Scientist: The target is a SnoaL-like domain-containing protein from an unclassified Frankia.

Target sequence: MRASRDATGRGDAADTKYDRGRHIVARSEPAHPAASRTDDAGRTDDAGRTDDAGRTDANERAAATANTPNAGGLVTALVSAFGDPDAIATLLAENATWWITPTTGVLGTPAVGKEKIIADLRVIFGSLYGDVQVDIHHLIEQDDLAAVRITLRASALFAEGRPYTNEYSVWAQARDGKIVQVWEYLDVAQATAQFAPPANASAPGTATN

Starting minibinder sequence: SIEEFLRRGEELVRRGKALLENPDPEGMREVIREIGENGREYFPYFGTDEFLEVMAKLMALRNLLKARA

The predicted pose of the binder on its target:
């Protein structure tokens, strides 16, 4: 449990937040890897693209409109953009918050505001982790909330480029086509074990100085 | 503790900057190694402002030291 207690106030399960009017949307189809409408159809046909007559553009706009960014599309785009803070910035509301699973330390206070989040991500993806790859497994969506289960792989630059891999559940709440909250869960024990000192290293005594 | 992390980070910055001015290959390799150990040891503070700020400085310093070594 993180040190933050705002979620543990009196607002749990009781009738204060009863949402019985909602049901699980089990059929949420991902807008598919919405990350980019990639130009696969934009093959370099030698015929020249006379569909610049607006047909291709209209189809792309219609597809984008039909896939209006909802929570599932947004969280899928978010995890697909891991490693790229500028791409992530396009998905976040200005007042977004980003919370990460607590560890035994001081983790537990969400980053508040897009500017802060992106500054943190520039350090993380610019200095700590490189070569980020994400495999998306499952997407669940209900109303304005969605969650995606992924495997993340990266080079841990701070640990001599050691391979890092972990399992994450990333949750997002959508509003007005943007993400307003992110909850990031990961296997903290797996992360800690991957960065533990070698088993035969002599541990210095207590590191207090 | 986060206080120990901050203190060790400042010490590593001081030592690394001194080595950039007066290079010593063995000393530079030692600081580079200790920067990595520091990030691994204090990984539980990942995501805190303190961890990110210190590690950004240390990783930039490490890259400079590696270029000189």
């Amino acid at each position: 449990m993180r040190a933050s207690r705002d979620a543990t106030g009196r607002g749990d399960a009781a009738d204060t937040k009863y949402d019985r009017g909602r049901h699980i949307v089990a059929r949420s189809e991902p807008a598919h890897p919405a990350a980019s409408r990639t130009d696969d159809a934009g093959r370099t046909d030698d015929a020249g693209r006379t569909d610049d007559a607006g047909r291709t553009d209209a189809n792309e706009r219609a597809a984008a409109t039909a896939n209006t960014p909802n929570a599932g599309g947004l969280v899928t785009a978010l995890v697909s953009a891991f490693g790229d803070p500028d791409a992530i910035a396009t998905l976040l509301a200005e007042n977004a918050t980003w919370w990460i699973t607590p560890t035994t330390g001081v983790l537990g206070t969400p980053a508040v505001g897009k500017e802060k989040i992106i500054a943190d991500l520039r350090v993380i993806f610019g200095s700590l982790y490189g070569d980020v790859q994400v495999d998306i497994h499952h997407l669940i969506e209900q109303d304005d909330l969605a969650a995606v289960r992924i495997t993340l792989r990266a080079s841990a630059l701070f640990a001599e480029g050691r391979p890092y891999t972990n399992e994450y559940s990333v949750w997002a709440q959508a509003r007005d086509g943007k993400i307003v909250q992110v909850w990031e869960y990961l296997d903290v024990a797996q992360a800690t074990a991957q960065f533990a000192p070698p088993a035969n290293a002599s541990a210095p005594g207590t590191a207090t100085n | 503790s986060i206080e120990e992390f901050l203190r060790r980070g400042e010490e590593l910055v001081r030592r690394g900057k001194a080595l950039l001015e007066n290079p010593d290959p063995e000393g530079m390799r030692e600081v580079i190694r200790e920067i990595g150990e520091n990030g691994r040891e204090y990984f539980p503070y990942f995501g805190t402002d303190e961890f990110l700020e210190v590690m950004a400085k240390l990783m930039a310093l490490r890259n400079l030291l590696k270029a000189r070594a």

Colleague: Every structure and outcome here comes from computational prediction, not laboratory measurement.

Scientist: What does p.Gly36Asp/p.Phe43Pro/p.Pro44Glu/p.Met59Leu do to the binder?

Colleague: Binder Phe43 rests against target Phe158, Ala191 and Phe195, and Pro44's backbone hydrogen-bonds to target Thr103. Gly36 grazes target Phe158 and Glu160, while Met59 meets target Ser127, Leu157 and Phe158. The candidate is predicted to impair binding severely and has no reliable pose. Losing the aromatic ring may contribute.

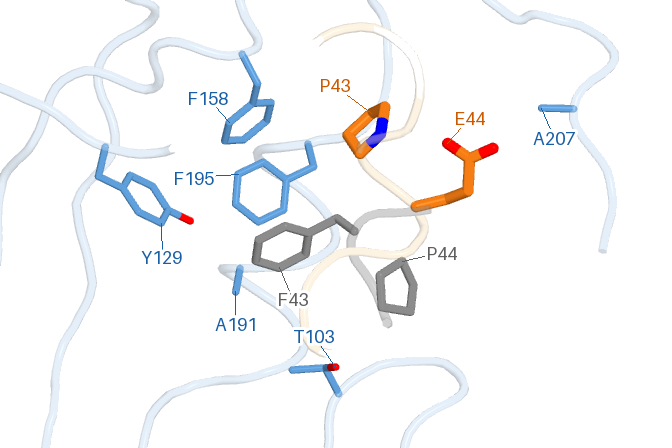
Binder p.Phe43Pro/p.Pro44Glu with target Thr103, Phe158 and Phe195; old side chains are gray, new ones orange and target residues blue. Each close-up shows one of several predicted models, with close polar atoms joined by dashes; the discussion ignores those that don't recur across predictions.

Scientist: And p.Phe43Met/p.Pro44Leu/p.Gly47Val/p.Met55Lys?

Colleague: Besides the same two loop residues, this changes binder Gly47, which has no steady partner, and Met55, which touches target Leu128. Predicted binding is greatly impaired, and the binder's placement is uncertain. Lysine could be unwelcome beside that nonpolar leucine.

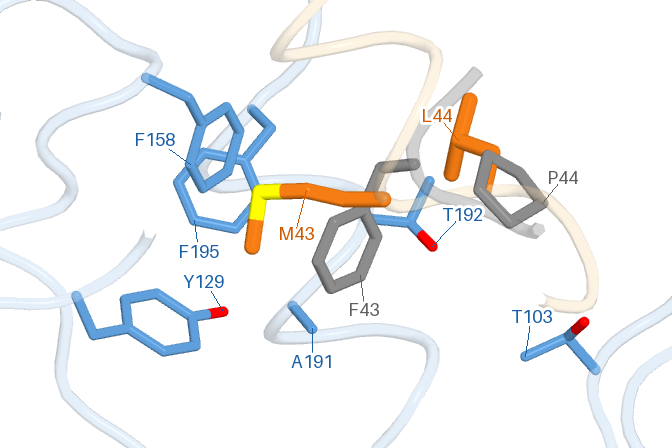
Binder p.Phe43Met/p.Pro44Leu, overlaid on the parent pose, with target Thr103, Phe158 and Phe195.

Scientist: What about p.Glu4Val/p.Tyr45Trp/p.Gly47Ala/p.Met55Leu?

Colleague: Binder Tyr45 lies against target Val106 and Met55 against target Leu128; Glu4 and Gly47 lack steady contacts. This is predicted to impair binding sharply. No dependable complex emerges, so contacts cannot explain why.

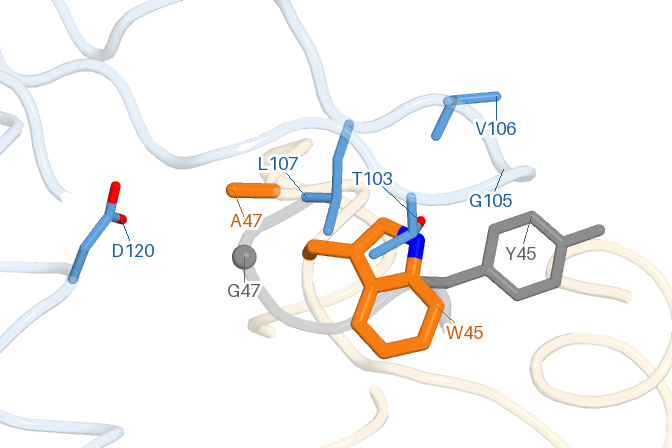
Binder p.Tyr45Trp/p.Gly47Ala, overlaid on the parent pose, with target Thr103, Val106 and Leu107.

Scientist: How does p.Pro44Arg/p.Asp49Trp/p.Leu52Tyr/p.Met59Glu fare?

Colleague: Along with Pro44 and Met59, it replaces two residues early in binder helix 3. Asp49 forms a salt bridge with target Lys116, and Leu52 contacts target Asp120, Val123 and Ile124. The candidate is predicted to impair binding. In a different pose, Trp49 reaches a target patch including Trp98 and Pro110, Tyr52 meets target Ile100, Ile124 and Leu128, and Glu59 lies against target Leu128 and Phe158. Arg44 has no steady partner. The new packing may not repay the lost polar bonds and a charge placed on nonpolar surface.

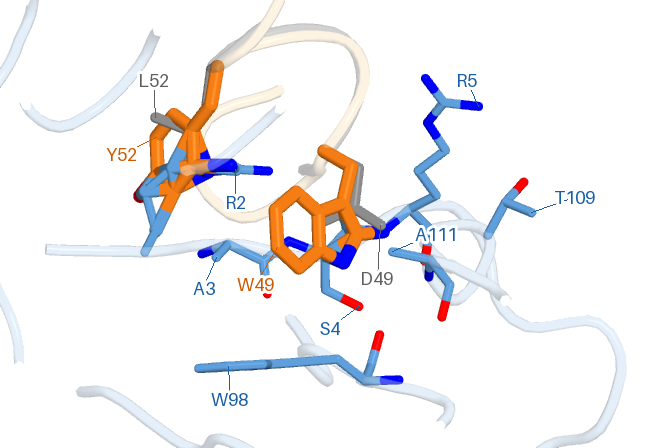
Binder p.Asp49Trp/p.Leu52Tyr, with the parent overlaid on the new pose, and target Trp98, Thr109 and Ala111.

Scientist: What happens with p.Arg40Asp/p.Phe43Trp/p.Gly47Ile?

Colleague: Arg40, on binder helix 2, shares target Phe158 and Phe195 with Phe43. It also pairs with target Glu160 but sits near the target's like-charged Arg162. Binder Gly47 is unengaged. Binding is predicted to be far weaker, with no trustworthy pose. Aspartate might repel Glu160, or tryptophan might crowd the aromatic patch.

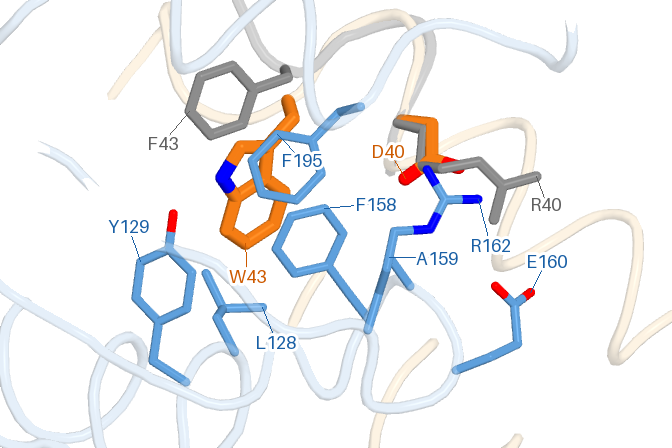
Binder p.Arg40Asp/p.Phe43Trp, overlaid on the parent pose, with target Phe158, Glu160 and Arg162.

Scientist: And p.Gly36Leu/p.Tyr45Ser/p.Gly47Glu/p.Leu52Val?

Colleague: The binder's glycines touch little, whereas Tyr45 covers target Val106 and Leu52 the target helix around Ile124. The set is predicted to impair binding heavily. The arrangement is unresolved, though the smaller serine and valine could leave packing gaps.

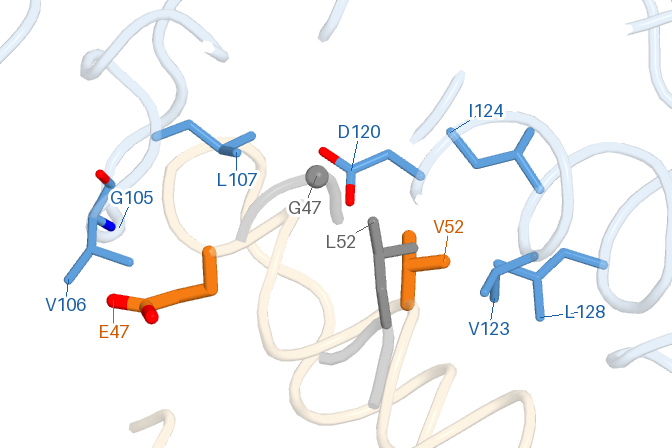
Binder p.Gly47Glu/p.Leu52Val, overlaid on the parent pose, with target Val106, Asp120 and Ile124.

Scientist: What of p.Arg40Ile/p.Leu52Val/p.Ala56Val?

Colleague: Binder Arg40 bridges to target Glu160, and Leu52 and Ala56 both touch target Val123. Predicted binding falls steeply, without a settled pose. All three new residues are beta-branched, which may strain the binder's helices.

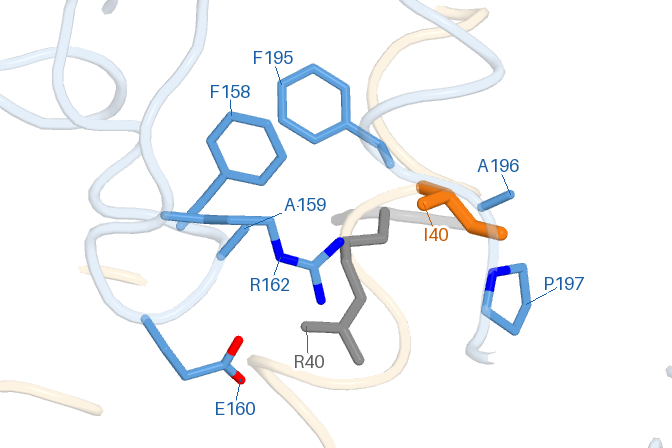
Binder p.Arg40Ile, overlaid on the parent pose, with target Phe158, Glu160 and Phe195.

Scientist: How about p.Arg7Pro/p.Tyr45Lys?

Colleague: Arg7, in binder helix 1, has no steady target contact; Tyr45 leans on target Val106. The pair is predicted to impair binding greatly and gives no reliable complex. Proline may disrupt the helix, or lysine may replace the ring poorly. The starting design remains the parent sequence.

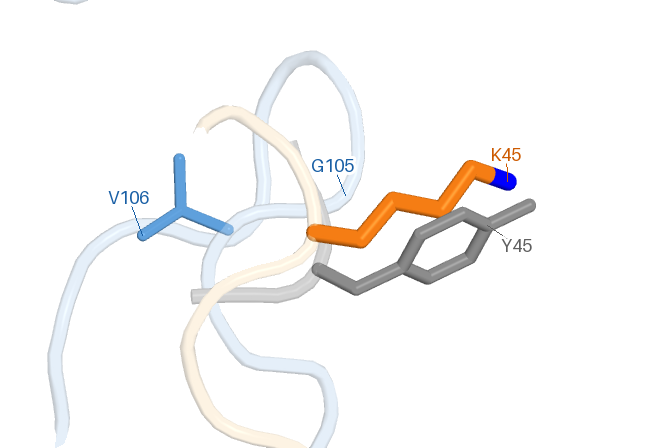
Binder p.Tyr45Lys with target Gly105 and Val106.

Scientist: And p.Arg40Gln/p.Ala56Gly?

Colleague: Binder Arg40 lies across target Phe158, Ala159 and Phe195, near both Glu160 and Arg162. Binder Ala56 touches target Val123. This candidate is predicted to improve binding and becomes the parent sequence. Gln40 keeps the packing and trades the salt bridge for a hydrogen bond to target Arg162, while Gly56 only brushes Val123. A neutral amide plausibly relieves charge repulsion, although neither substitution is tested alone.

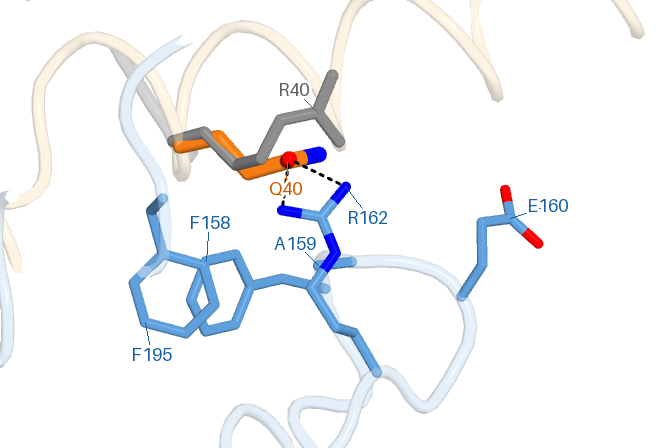
Binder p.Arg40Gln with target Phe158, Ala159, Glu160, Arg162 and Phe195.

Scientist: What does p.Gln40Lys/p.Tyr45Arg/p.Asp49Phe/p.Leu52Arg do?

Colleague: Binder Gln40 and Asp49 engage target Arg162 and Lys116 respectively. Tyr45 now skims target Thr103, and Leu52 meets target Asp120 and Ile124. The prediction is much weaker binding with an uncertain pose. Added positive charge may be unfavorable near those basic target residues.

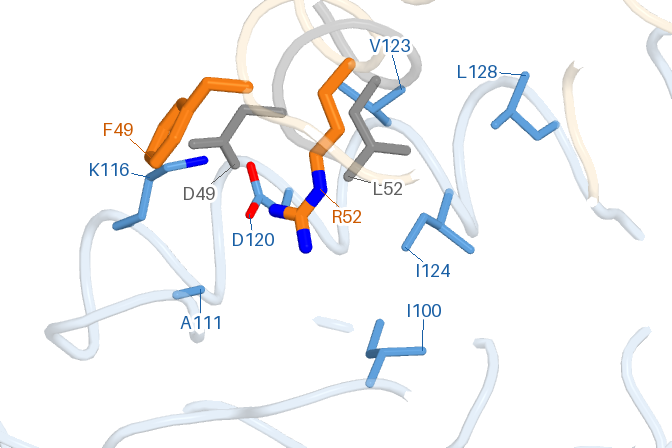
Binder p.Asp49Phe/p.Leu52Arg, overlaid on the parent pose, with target Lys116, Asp120 and Ile124.

Scientist: And p.Gly39Ala/p.Phe43Pro/p.Phe46Leu/p.Met59Leu?

Colleague: Binder Phe43 and Met59 contact target Phe158, which Gly39 just reaches. Phe46, in the binder loop, sits against target Ile124, Leu128 and Tyr129. These substitutions are predicted to impair binding severely. No placement is convincing, perhaps because two aromatic rings disappear together.

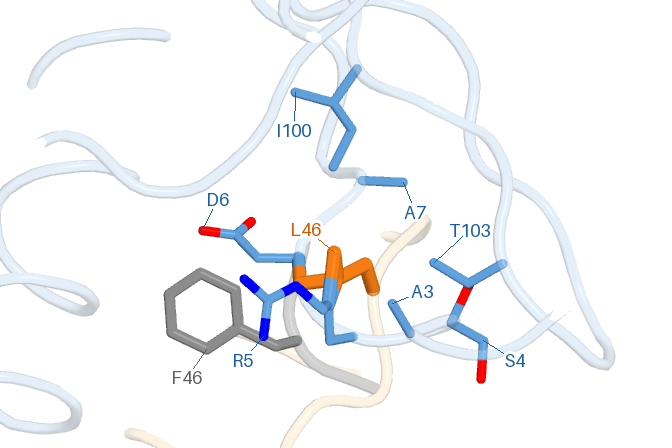
Binder p.Phe46Leu with target Arg5, Ile100 and Thr103.

Scientist: How does p.Gln40Leu/p.Phe46Tyr/p.Asp49Asn compare?

Colleague: Binder Gln40 bonds to target Arg162, Phe46 occupies that patch around target Leu128, and Asp49 pairs with target Lys116. Predicted binding is greatly impaired. Leu40 retains the packing but loses the hydrogen bond, Tyr46 keeps only target Tyr129, and Asn49 makes a hydrogen bond instead of a salt bridge. These losses probably add up.

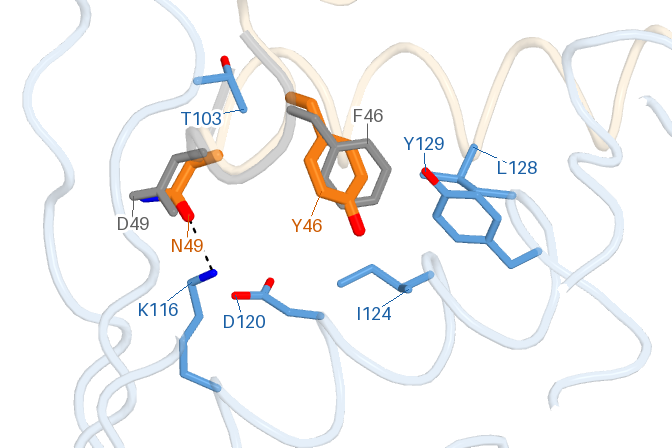
Binder p.Phe46Tyr/p.Asp49Asn with target Lys116, Ile124, Leu128 and Tyr129.

Scientist: What about p.Pro44Lys/p.Gly47Ile/p.Ala69Leu?

Colleague: Binder Pro44 bonds through its backbone to target Thr103, Gly47 grazes target Ile100, and the terminal Ala69 has no steady contact. The candidate is predicted to improve binding, and all three substitutions carry forward. Lys44 keeps the backbone bond, Leu69 remains unengaged, and Ile47 nestles against target Ile100, Pro102, Val106, Leu107 and Gly108. The pose shifts, moving binder Phe46 from its former patch to target Thr103. Isoleucine's nonpolar packing is the likeliest benefit, but it is not isolated, and it does not rescue the earlier candidate containing p.Arg40Asp/p.Phe43Trp.

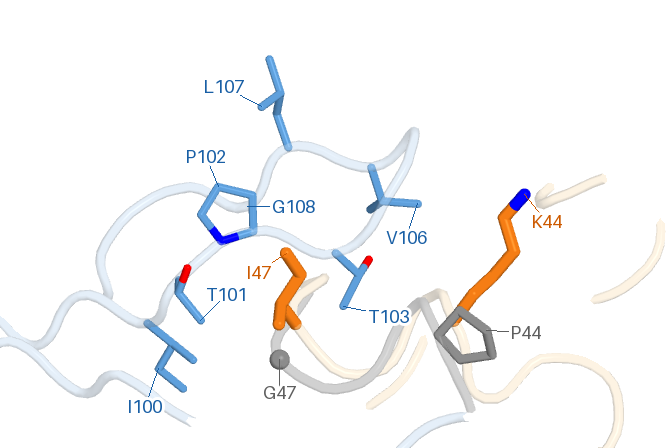
Binder p.Pro44Lys/p.Gly47Ile with target Ile100, Pro102, Thr103 and Val106.

Scientist: And p.Phe43Val/p.Arg62Glu?

Colleague: Binder Phe43 still meets target Phe158, Ala191 and Phe195, while Arg62, on helix 3, lightly touches target Leu157. A large loss of binding is predicted, with no dependable pose. Valine may be too small to span the patch, though the charge reversal could also matter.

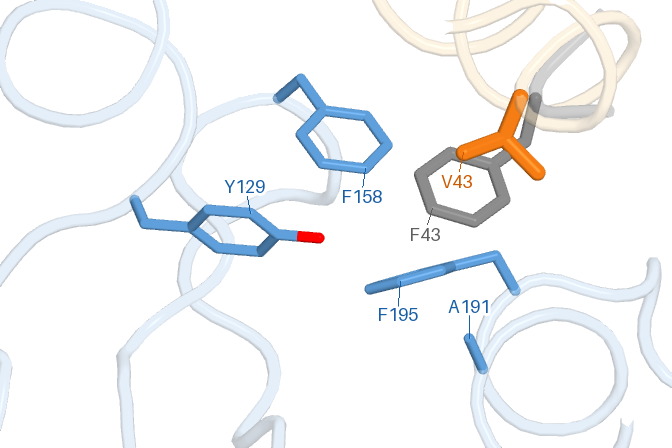
Binder p.Phe43Val, overlaid on the parent pose, with target Phe158, Ala191 and Phe195.

Scientist: What happens with p.Gln40Arg/p.Lys44Pro?

Colleague: Binder Gln40 and Lys44, hydrogen-bonded to target Arg162 and Thr103 respectively, revert to their starting identities. This is predicted to impair binding sharply and leaves the placement unclear. Repulsion from Arg162 may return, or proline may suit the shifted loop poorly.

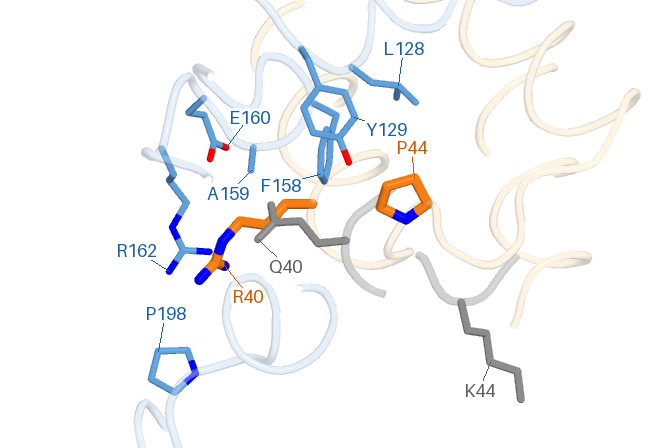
Binder p.Gln40Arg/p.Lys44Pro with target Phe158, Glu160 and Arg162.

Scientist: What of p.Leu52Met/p.Met59Ile/p.Arg62Glu?

Colleague: All lie on binder helix 3. Leu52 touches target Asp120 and Ile124, Met59 meets target Ser127, Leu157 and Phe158, and Arg62 skims that same Leu157. Modelled binding is far poorer, and without a reliable complex the cause is unclear. Both candidates with p.Arg62Glu lose, but each carries other substitutions.

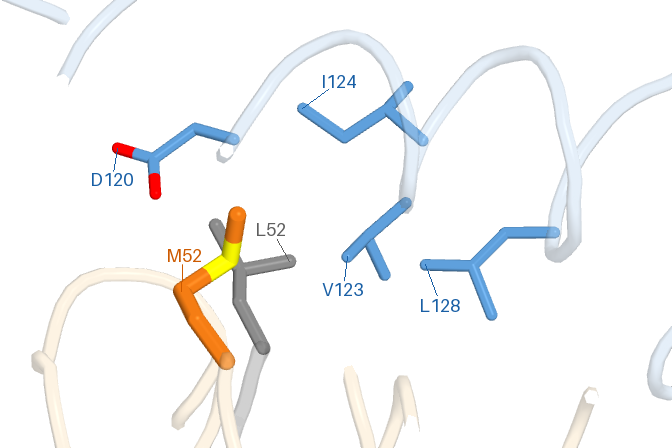
Binder p.Leu52Met, overlaid on the parent pose, with target Asp120, Val123 and Ile124.

Scientist: And p.Val13Lys/p.Pro25Glu/p.Glu41Arg/p.Lys57Ile?

Colleague: Val13 is in binder helix 1, Pro25 and Glu41 in helix 2, and Lys57 in helix 3. None steadily touches the target. The set is predicted to improve binding and joins the parent sequence. The new residues make no steady contacts either, but the pose shifts. Binder Gln40 gains a hydrogen bond to the backbone of target Phe158, Met55 gains target Ser127 and Leu128, and Met59 leaves its former partners. The benefit seems indirect, and the contacts do not identify which substitution causes it.

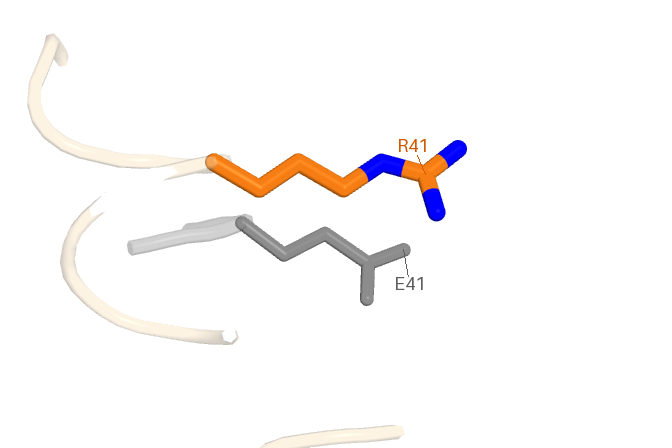
Binder p.Glu41Arg, with no target residue near enough to be drawn.

Scientist: Which design is best overall?

Colleague: That candidate, which has a confidently modelled interface and is predicted to bind far better than the start.

Its sequence is: SIEEFLRRGEELKRRGKALLENPDEEGMREVIREIGENGQRYFKYFITDEFLEVMGILMALRNLLKARL

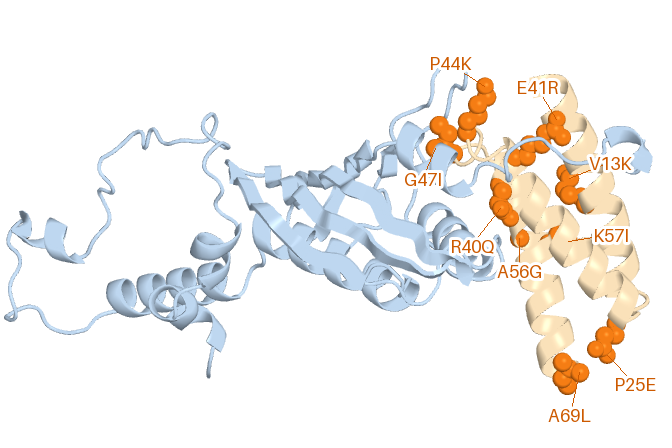
The whole final complex, with the target pale blue, the binder pale orange and side chains that differ from the start as orange spheres.

Scientist: What does this target want from a binder?

Colleague: The predictions favor nonpolar packing supported by a few polar bonds. In the binder loop, that means aromatic Phe43 against target Phe158, Ala191 and Phe195, Tyr45 against target Val106, and Phe46 against target Ile100, Thr103 and Leu186. Aliphatic Ile47 covers target Ile100, Pro102 and Val106. On binder helix 3, hydrophobic Phe51, Leu52, Met55, Leu58 and Met59 line the target helix from Asp120 to Leu128.

The favored polar partners are a neutral amide at binder position 40 for target Arg162 and the Phe158 backbone, and an acid at 49 for target Lys116. Position 44 reaches target Thr103 through its backbone, with either proline or lysine.

The predictions argue against positive charge at binder position 40, replacing the loop's aromatic residues, removing the acid at 49, or altering Leu52, Met55 and Met59. Every candidate combines substitutions, so these preferences for individual positions remain inferences.